Editing an antibody against preprotein translocase SecA

The target was preprotein translocase SecA from Echinimonadaceae, possibly a single domain of it: MKINLCPCGSNLKTKDCCAAIHLSAKLARHPEQLMRARYTAHATKNVAFILASWHPSTRPEDSAAIQQWNDECTWLALNVAQSRKLGSKGLVEFVALYRQGGQLKQHHEVANFKFEKGQWWYVDRTD

The starting binder was an antibody Fv: VH: QVQLQQSGAELVKPGASVKLSCKASGYTSSFAVEHWVKQRPGQGLEWIGEIIFQNGDTNYNQIFEGKATLTVDKSSTTAYLQLSSLTSEDSAVYYCARFIFTARSLDYWGQGTSVTVSS VL: DIVMTQSPSSLTVTAGEKVTMTCKSSQSLLSSDNGKNYLTWYQQIPGQPPKLLIYWASTRSSGVPDRFTGSGSGTDFTLTISSVQAEDLAVYYCQNTLSSPYTFGVGTKLELK

Predicted complex (target, then binder):
């Protein structure tokens, strides 16, 4: 396949989008960019980035459940419904479409982000 | 306000192919999934498969693999069902329907397209 | 594939009577994710496309009269019409919507005497 567009739906090549952020999280200038990079990390089974971009205060202790979930799911599409940055706080609402066990499913999340130590971090979700 | 407008009736010969359309309007969601259903005269409903408008991803009932092909044109919000190598068993009404994720149900149905394969 | 078995195949009743029909699935339709039963009922009036009647086994779709009641869980489901009206003459289909392929039952035809 000659077109290698980013799974996050930006219409950029992956290497110029989420893959760059996977190499250096500081390249995400907006919480939306980090959220897209985390989505792409799920879609490409990059568990290391998922953990490395998670704020230490909320980061899970081990990766087993994340890895199992990534192994069970095929991520198909991402739609960012809204995103906003208020100082050091970020909020991104998104819907991700995936297949699990042959079933088409949606994941809806309002994700909270924090800018700290020169980069954005995923913190938690609003329920 | 949601509408699914299907193409008109088809009279076709055995061995030919036919392509049926389903134009969707009134959708406001970020993802749209269409299901296709076959109903032979006087018979029940058979699930053919599903397609995601945004990326054309499909999932078929295995009994229709090789017979049915689902495609989309995102710019016109139109889904298509192509039926190949037609036989008399393919004579039926074909419906498109909108799938909603919360209920996992088909809440709006097109009016149906009748396909008649001449004997 | 989940096999959906509906019974009876047809019912002939007098207007105003209570009608009960069943749908059985070969596997549980109870979702472990959220505890919902993904069993859907459709009504198809002759000459019309199917119409969504009940989802989650027991939740009426918008505009569906109170006389339609869905019940059951797991593999055994029931549709009840408390007082049959003339406009209820239709074929009723159940559908597995838990997992692909999303199979239908063969239908129960409701007729008036």
């Amino acid at each position: 396949m000659k077109i290698n567009l980013c799974p996050c739906g930006s219409n950029l090549k992956t290497k110029d989008c989420c893959a760059a952020i996977h190499l250096s999280a500081k390249l995400a200038r907006h919480p939306e960019q980090l959220m897209r990079a985390r989505y792409t990390a799920h879609a490409t089974k990059n568990v290391a980035f998922i953990l490395a971009s998670w704020h230490p205060s909320t980061r899970p202790e081990d990766s087993a459940a994340i890895q199992q979930w990534n192994d069970e799911c095929t991520w198909l599409a991402l739609n960012v419904a809204q995103s906003r940055k208020l100082g050091s706080k970020g909020l991104v609402e998104f819907v991700a479409l995936y297949r699990q066990g042959g079933q088409l499913k949606q994941h809806h999340e309002v994700a909270n982000f924090k800018f700290e130590k020169g980069q954005w971090w995923y913190v938690d979700r609003t329920d | 306000q949601v509408q699914l407008q299907q193409s008109g009736a088809e009279l076709v010969k055995p061995g030919a192919s036919v392509k049926l359309s389903c134009k969707a309007s009134g959708y406001t969601s970020s993802f749209a999934v269409e299901h296709w259903v076959k109903q032979r005269p006087g018979q029940g409903l058979e699930w053919i498969g599903e397609i995601i408008f945004q990326n054309g991803d499909t999932n078929y009932n295995q009994i229709f693999e090789g017979k049915a092909t689902l495609t989309v044109d995102k710019s016109s919000t139109t889904a298509y069902l192509q039926l190949s190598s037609l036989t008399s068993e393919d004579s039926a009404v074909y419906y498109c329907a909108r799938f909603i994720f919360t209920a996992r149900s088909l809440d709006y149905w097109g009016q149906g397209t009748s396909v008649t394969v001449s004997s | 594939d989940i096999v959906m078995t509906q019974s009876p195949s047809s019912l002939t009743v007098t207007a105003g009577e209570k009608v009960t029909m069943t749908c059985k699935s070969s596997q549980s339709l109870l979702s472990s994710d959220n505890g919902k039963n993904y069993l859907t009922w459709y009504q198809q009036i002759p000459g019309q496309p199917p119409k969504l009647l009940i989802y989650w086994a027991s939740t009426r779709s918008s505009g569906v009269p109170d006389r339609f009641t869905g019940s059951g869980s797991g593999t055994d489901f029931t549709l009840t019409i408390s007082s049959v009206q003339a406009e209820d003459l239709a074929v009723y289909y159940c559908q597995n919507t838990l997992s692909s392929p999303y199979t239908f039952g063969v239908g129960t035809k409701l007729e008036l005497k």

Numbering is sequential along each chain and follows no antibody scheme. Binder residues are labelled heavy-chain or light-chain, and unlabelled residues belong to the target. Every structure and binding effect here was inferred by computation, and none was measured.

The site lay mainly on strands of the target, taking in L76 to N79 and residues from V95 to Q106. At the start, heavy-chain F31, V33, I52 and F101 covered a hydrophobic patch that included V95, L97 and L104. Heavy-chain E50 and D57 formed salt bridges with R99, while the light chain reached Q103 and K105. Each candidate was made from, and compared with, the best design so far, called the baseline.

The first candidate changed heavy-chain I to P at position 52 and F to R at position 101. It was strongly disfavored by the calculation and could not be placed reliably on the target. Both original side chains had rested on L97 and L104. Proline may have distorted its loop, or arginine may have brought charge onto a greasy surface.

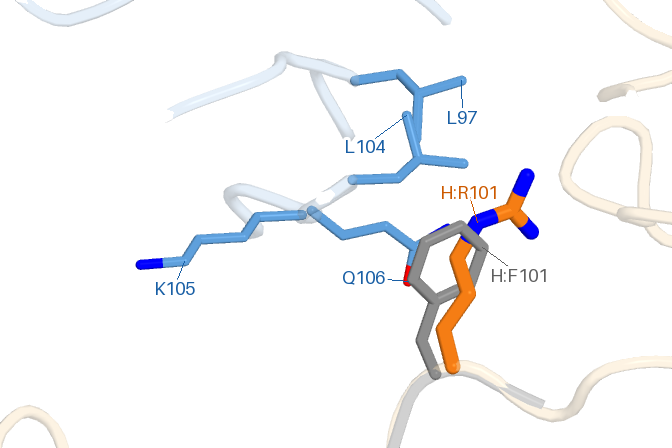
Heavy-chain F to R at position 101 is overlaid on the earlier pose, with the old side chain gray, the new one orange, and target L97, L104, K105 and Q106 blue. Each close-up shows one of several predicted models, with close polar atoms joined by dashes; the text counts only contacts that most of the models share.

The second candidate changed heavy-chain E to F at position 50 and F to L at position 101. It came out far behind in the prediction, with no dependable binding geometry. Phenylalanine could not replace the salt bridge to R99, and leucine offered less surface to the hydrophobic patch, so either edit could have contributed.

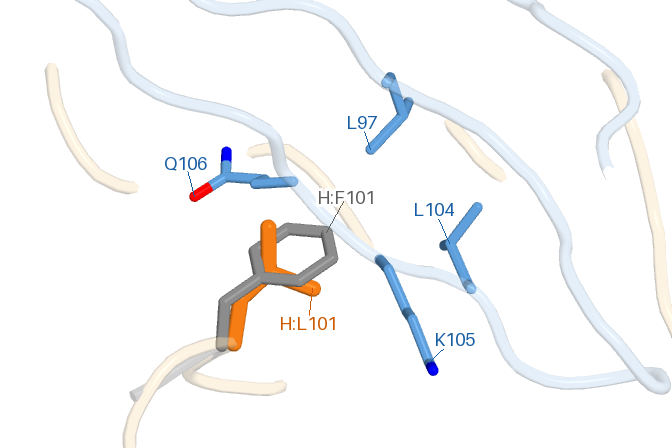
Heavy-chain F to L at position 101 is overlaid on the earlier pose beside target L97, L104, K105 and Q106.

Next came heavy-chain S to G at position 30. This was predicted to be tolerated, with no gain, and the baseline stayed. Serine had rested against N79, which glycine only grazed, suggesting that this contact was worth little.

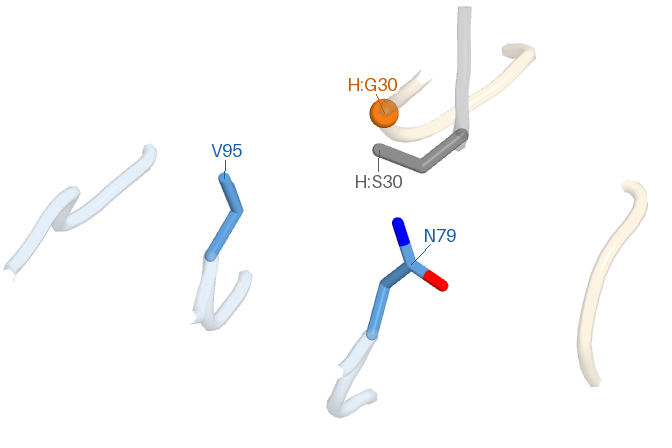
Heavy-chain S to G at position 30 is shown with target N79 and V95.

The fourth candidate paired heavy-chain S to N at position 30 with light-chain S to R at position 100. It was predicted to be severely damaging. The serines had sat against N79 and at the edge of G102, respectively. Larger residues may have crowded these spots, but no trustworthy model of the complex emerged to confirm it.

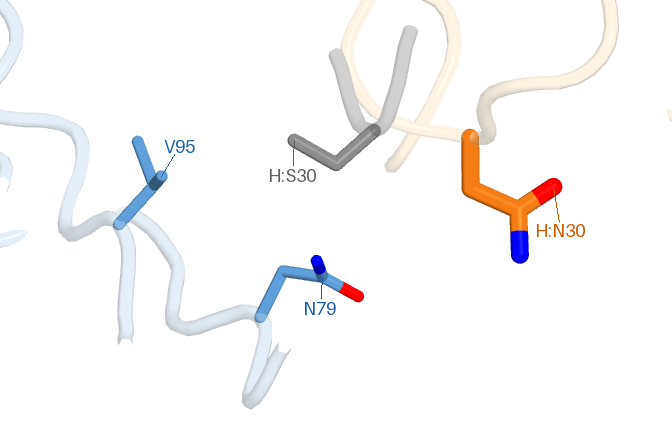
Heavy-chain S to N at position 30 is overlaid on the earlier pose near target N79 and V95.

The fifth candidate changed heavy-chain F to M at position 101. It was predicted to bind more tightly and became the baseline. Methionine lay against L97, L104, K105 and Q106, just as phenylalanine had. Elsewhere, heavy-chain Q54 and N55 settled against A77 and L76, respectively, and the backbone of light-chain S100 hydrogen-bonded to Q103, while light-chain D33 lost its salt bridge to K105. A flexible hydrophobic side chain perhaps let the surrounding loops seat better than a rigid ring had.

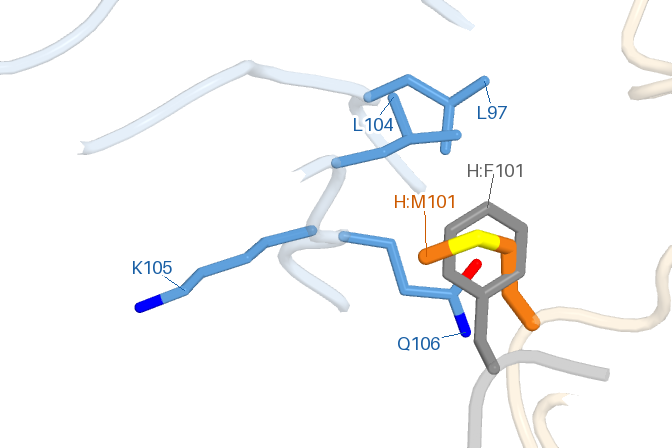
Heavy-chain F to M at position 101 is shown with target L97, L104, K105 and Q106.

The sixth candidate changed light-chain S to N at position 99. It came out level in the prediction and was not kept. Either small polar residue could lean on Q103, and the loss of packing between heavy-chain N55 and L76 carried no evident cost.

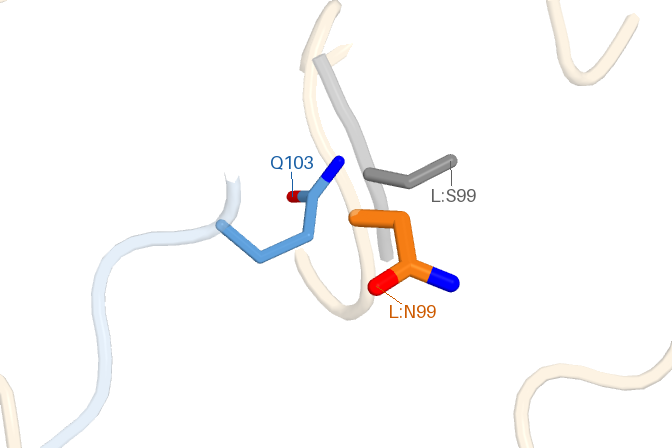
Light-chain S to N at position 99 appears beside target Q103.

Then came heavy-chain N to P at position 55 with N to Y at position 59. The modelled interface deteriorated. Tyrosine kept the contact with R99 and reached G102. Proline still touched L76 but could not donate asparagine's hydrogen bond to its backbone, and heavy-chain Q54 left A77. Those losses plausibly outweighed the added surface.

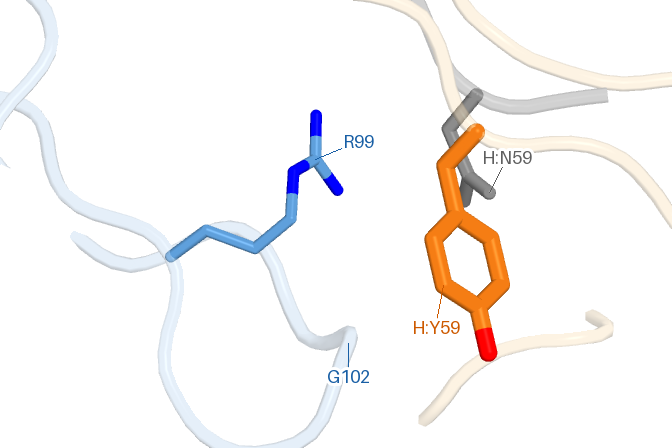
Heavy-chain N to Y at position 59 is shown with target R99 and G102.

The eighth candidate combined heavy-chain S to G at position 30 with light-chain S to D at position 31. Predicted binding was essentially unchanged, and neither edit was carried forward. Neither serine had a steady hold on the target in this baseline. The glycine merely brushed N79, and the aspartate found no lasting partner.

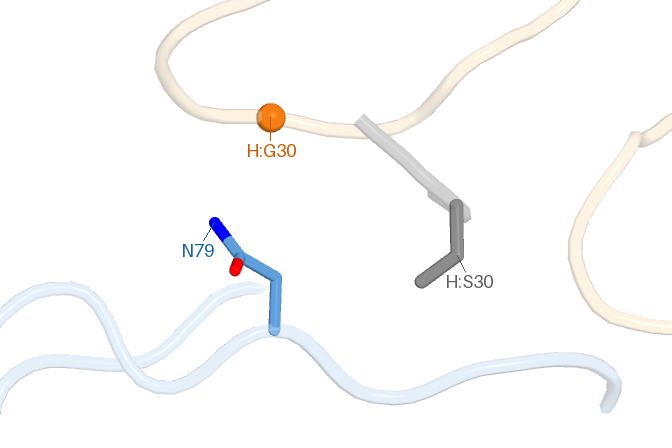
Heavy-chain S to G at position 30 appears near target N79, with the old binder overlaid on the new pose.

The ninth candidate changed heavy-chain L to V at position 106 and light-chain Y to L at position 102. The calculation strongly disfavored it and left its placement uncertain. The original leucine had made no steady target contact, and the tyrosine had only skimmed Q103 and L104, so direct contacts did not explain the result. These residues may have supported the binding loops from within.

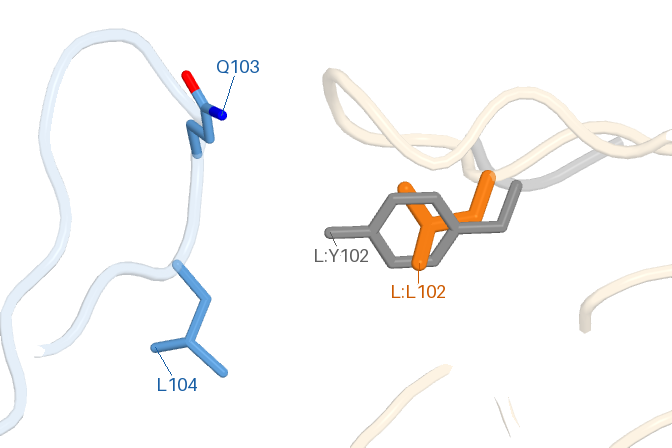
Light-chain Y to L at position 102 is shown with target Q103 and L104.

The tenth candidate changed light-chain S to N at position 99 and Y to G at position 102. It was predicted to bind more weakly. Asparagine now only grazed G102 and Q103, and glycine gave up the tyrosine's faint contacts. Heavy-chain I52, Q54 and N55 also lost packing, although the salt bridge to K105 returned. Since the asparagine alone had been tolerated, removing the ring was the likelier cause.

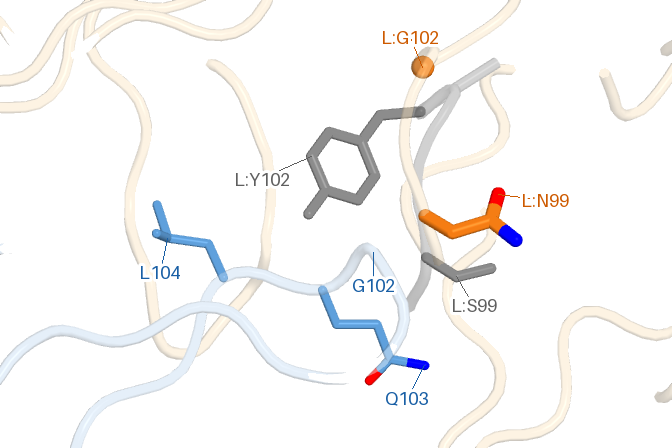
Light-chain S to N at position 99 and Y to G at position 102 appear with target G102, Q103 and L104.

The next pair was heavy-chain T to D at position 58 and light-chain S to R at position 100. It fell far behind in the prediction, with no reliable docked arrangement. Threonine had hardly reached R99, whereas serine had hydrogen-bonded to Q103 through backbone and side chain. This arginine had also appeared in the fourth candidate, which suggested a poor fit, though it was never tested alone.

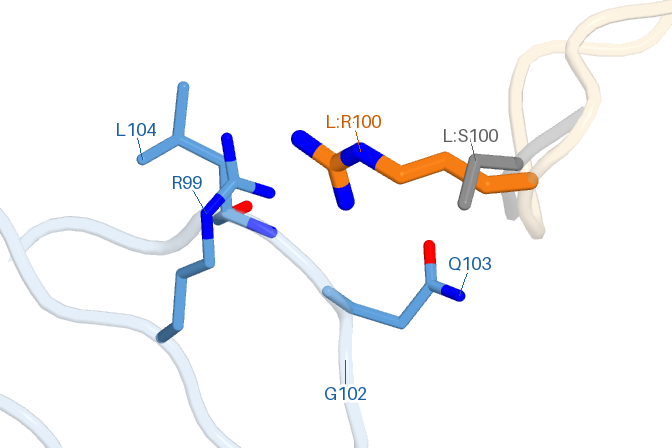
Light-chain S to R at position 100 is overlaid on the earlier pose near target R99, G102, Q103 and L104.

The twelfth candidate changed heavy-chain E to W at position 50 and N to Q at position 59. It was predicted to be damaging. Tryptophan traded the salt bridge with R99 for contact with L104, and glutamine scarcely met R99, where asparagine had packed. The light chain gained contacts, but heavy-chain I52, Q54 and N55 lost some. Bulk seemed a poor substitute for charge pairing here.

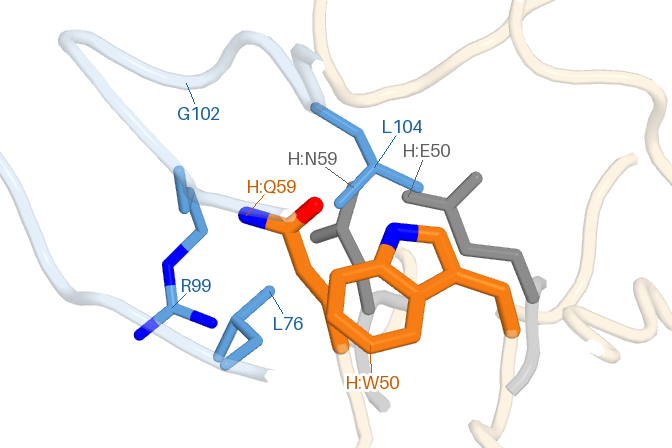
Heavy-chain E to W at position 50 and N to Q at position 59 appear with target L76, R99, G102 and L104.

The thirteenth candidate changed heavy-chain F to I at position 31 and N to S at position 55. The modelled interface improved, and both edits entered the baseline. Isoleucine kept the ring's contacts with A77, L78, N79, V95 and L97, dropping A96. Serine preserved the packing and backbone hydrogen bond at L76. Heavy-chain Q54 gained a hydrogen bond to the L78 backbone, while light-chain S100 lost its side-chain bond to Q103. Together, the smaller residues may have allowed a closer approach to the strand.

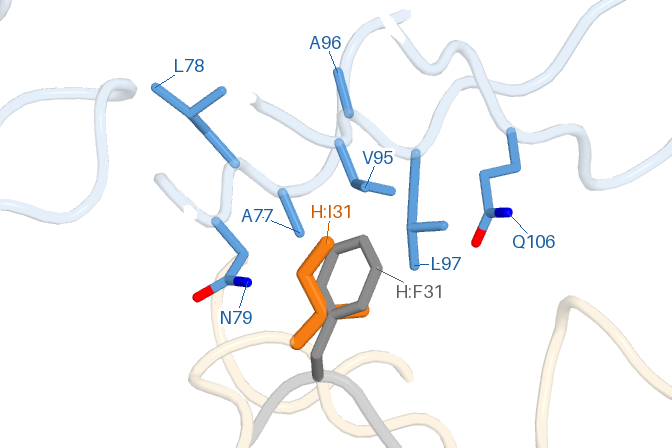
Heavy-chain F to I at position 31 is shown with target A77, L78, N79, V95, A96 and L97.

Then came heavy-chain V to I at position 33 with I to E at position 100. This pair was predicted to be advantageous and was carried forward. Valine had touched L104, and the longer isoleucine spanned both L97 and L104. Heavy-chain Q54 gained a hydrogen bond to the P7 backbone, while heavy-chain I31 and N59 slipped off L78 and R99, respectively. Fuller coverage of the patch was a plausible reason. Heavy-chain position 100 had no steady target contact before or after, but an indirect contribution remained possible.

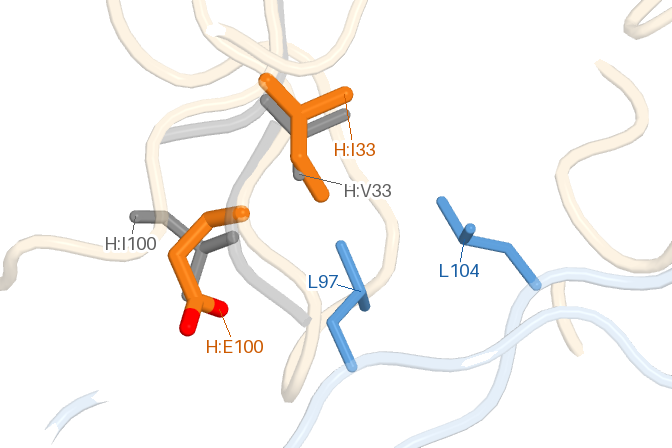
Heavy-chain V to I at position 33 and I to E at position 100 appear with target L97 and L104.

The fifteenth candidate changed heavy-chain I to Y at position 31 and I to L at position 52. It came out behind in the prediction. Leucine kept L76 and L97 and added L104, but tyrosine lost V95, and neighbouring heavy-chain S30 lost the hydrogen bonds it had by then formed with L78 and N79. The large ring may have displaced that loop.

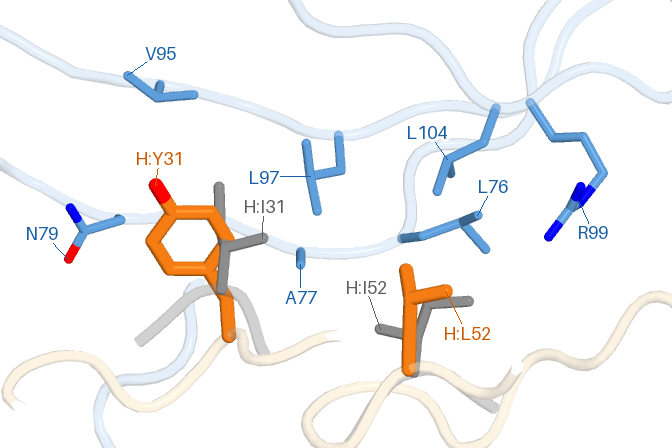
Heavy-chain I to Y at position 31 and I to L at position 52 appear with target L76, A77, N79, V95, L97 and L104.

The sixteenth candidate changed heavy-chain I to Q at position 33 and M to I at position 101. It was predicted to bind much more weakly. Glutamine lost L97 and only brushed L104, the new isoleucine missed K105, and heavy-chain Q54 let go of P7. A polar amide probably suited the leucines poorly, and the branched isoleucine may have lacked methionine's reach.

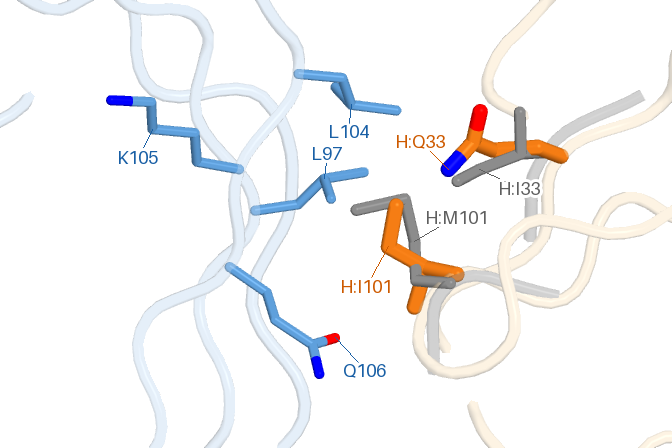
Heavy-chain I to Q at position 33 and M to I at position 101 appear with target L97, L104, K105 and Q106.

The seventeenth candidate paired heavy-chain Q to K at position 54 with light-chain Y to I at position 102. The modelled interface deteriorated sharply. Glutamine had hydrogen-bonded to the P7 and L78 backbones and touched G9 and A77, whereas lysine simply lay against L78 and N79. Heavy-chain S30 also lost hydrogen bonds, and isoleucine lacked the tyrosine's faint touch on L104. Lost backbone bonding and weaker loop support were both possible causes.

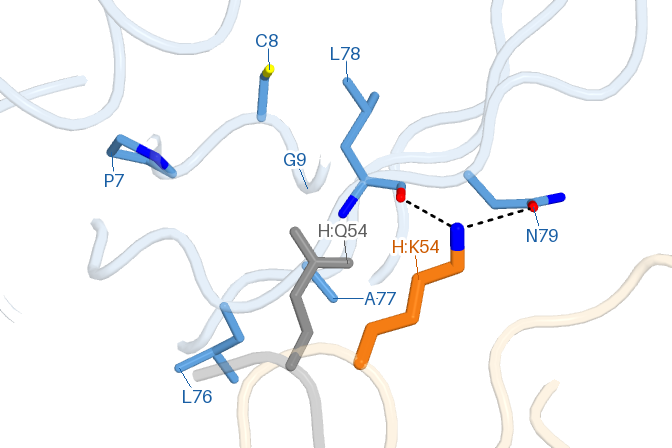
Heavy-chain Q to K at position 54 is shown with target P7 to G9 and L76 to N79.

The best design overall was the fourteenth candidate: VH: QVQLQQSGAELVKPGASVKLSCKASGYTSSIAIEHWVKQRPGQGLEWIGEIIFQSGDTNYNQIFEGKATLTVDKSSTTAYLQLSSLTSEDSAVYYCARFEMTARSLDYWGQGTSVTVSS VL: DIVMTQSPSSLTVTAGEKVTMTCKSSQSLLSSDNGKNYLTWYQQIPGQPPKLLIYWASTRSSGVPDRFTGSGSGTDFTLTISSVQAEDLAVYYCQNTLSSPYTFGVGTKLELK

It carried heavy-chain I31, I33, S55, E100 and M101 with an unchanged light chain. It came out far ahead of the start in the prediction, and its interface was modelled with confidence.

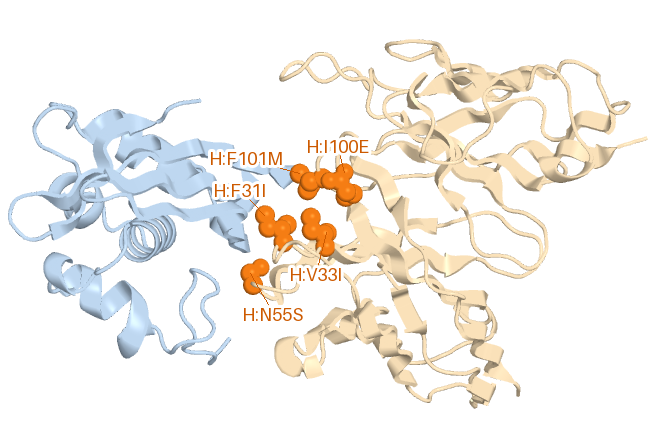
The whole final complex is shown with the target pale blue, the binder pale orange, and side chains that differ from the start as orange spheres.

The predictions favored an interface carried by the heavy chain. Over the patch of V95, L97 and L104, they preferred nonaromatic hydrophobic side chains: isoleucine at heavy-chain positions 31, 33 and 52, and methionine at 101, the only gain traced to a single edit. Around the patch they favored hydrogen bonds to the target's backbone, from heavy-chain S30 to L78, heavy-chain Q54 to P7 and L78, heavy-chain S55 to L76, and heavy-chain R104 to L104. Acidic residues at heavy-chain positions 50 and 57 matched R99, whereas the salt bridge to K105 appeared dispensable.

The warnings came from paired edits, so each was less certain. In the heavy chain, the predictions argued against polar or charged residues at 33 and 101, proline at 52 or 55, aromatic rings at 50, tyrosine at 31 and lysine at 54. In the light chain, they argued against arginine at 100 and against replacing the tyrosine at 102, however little it touched the target.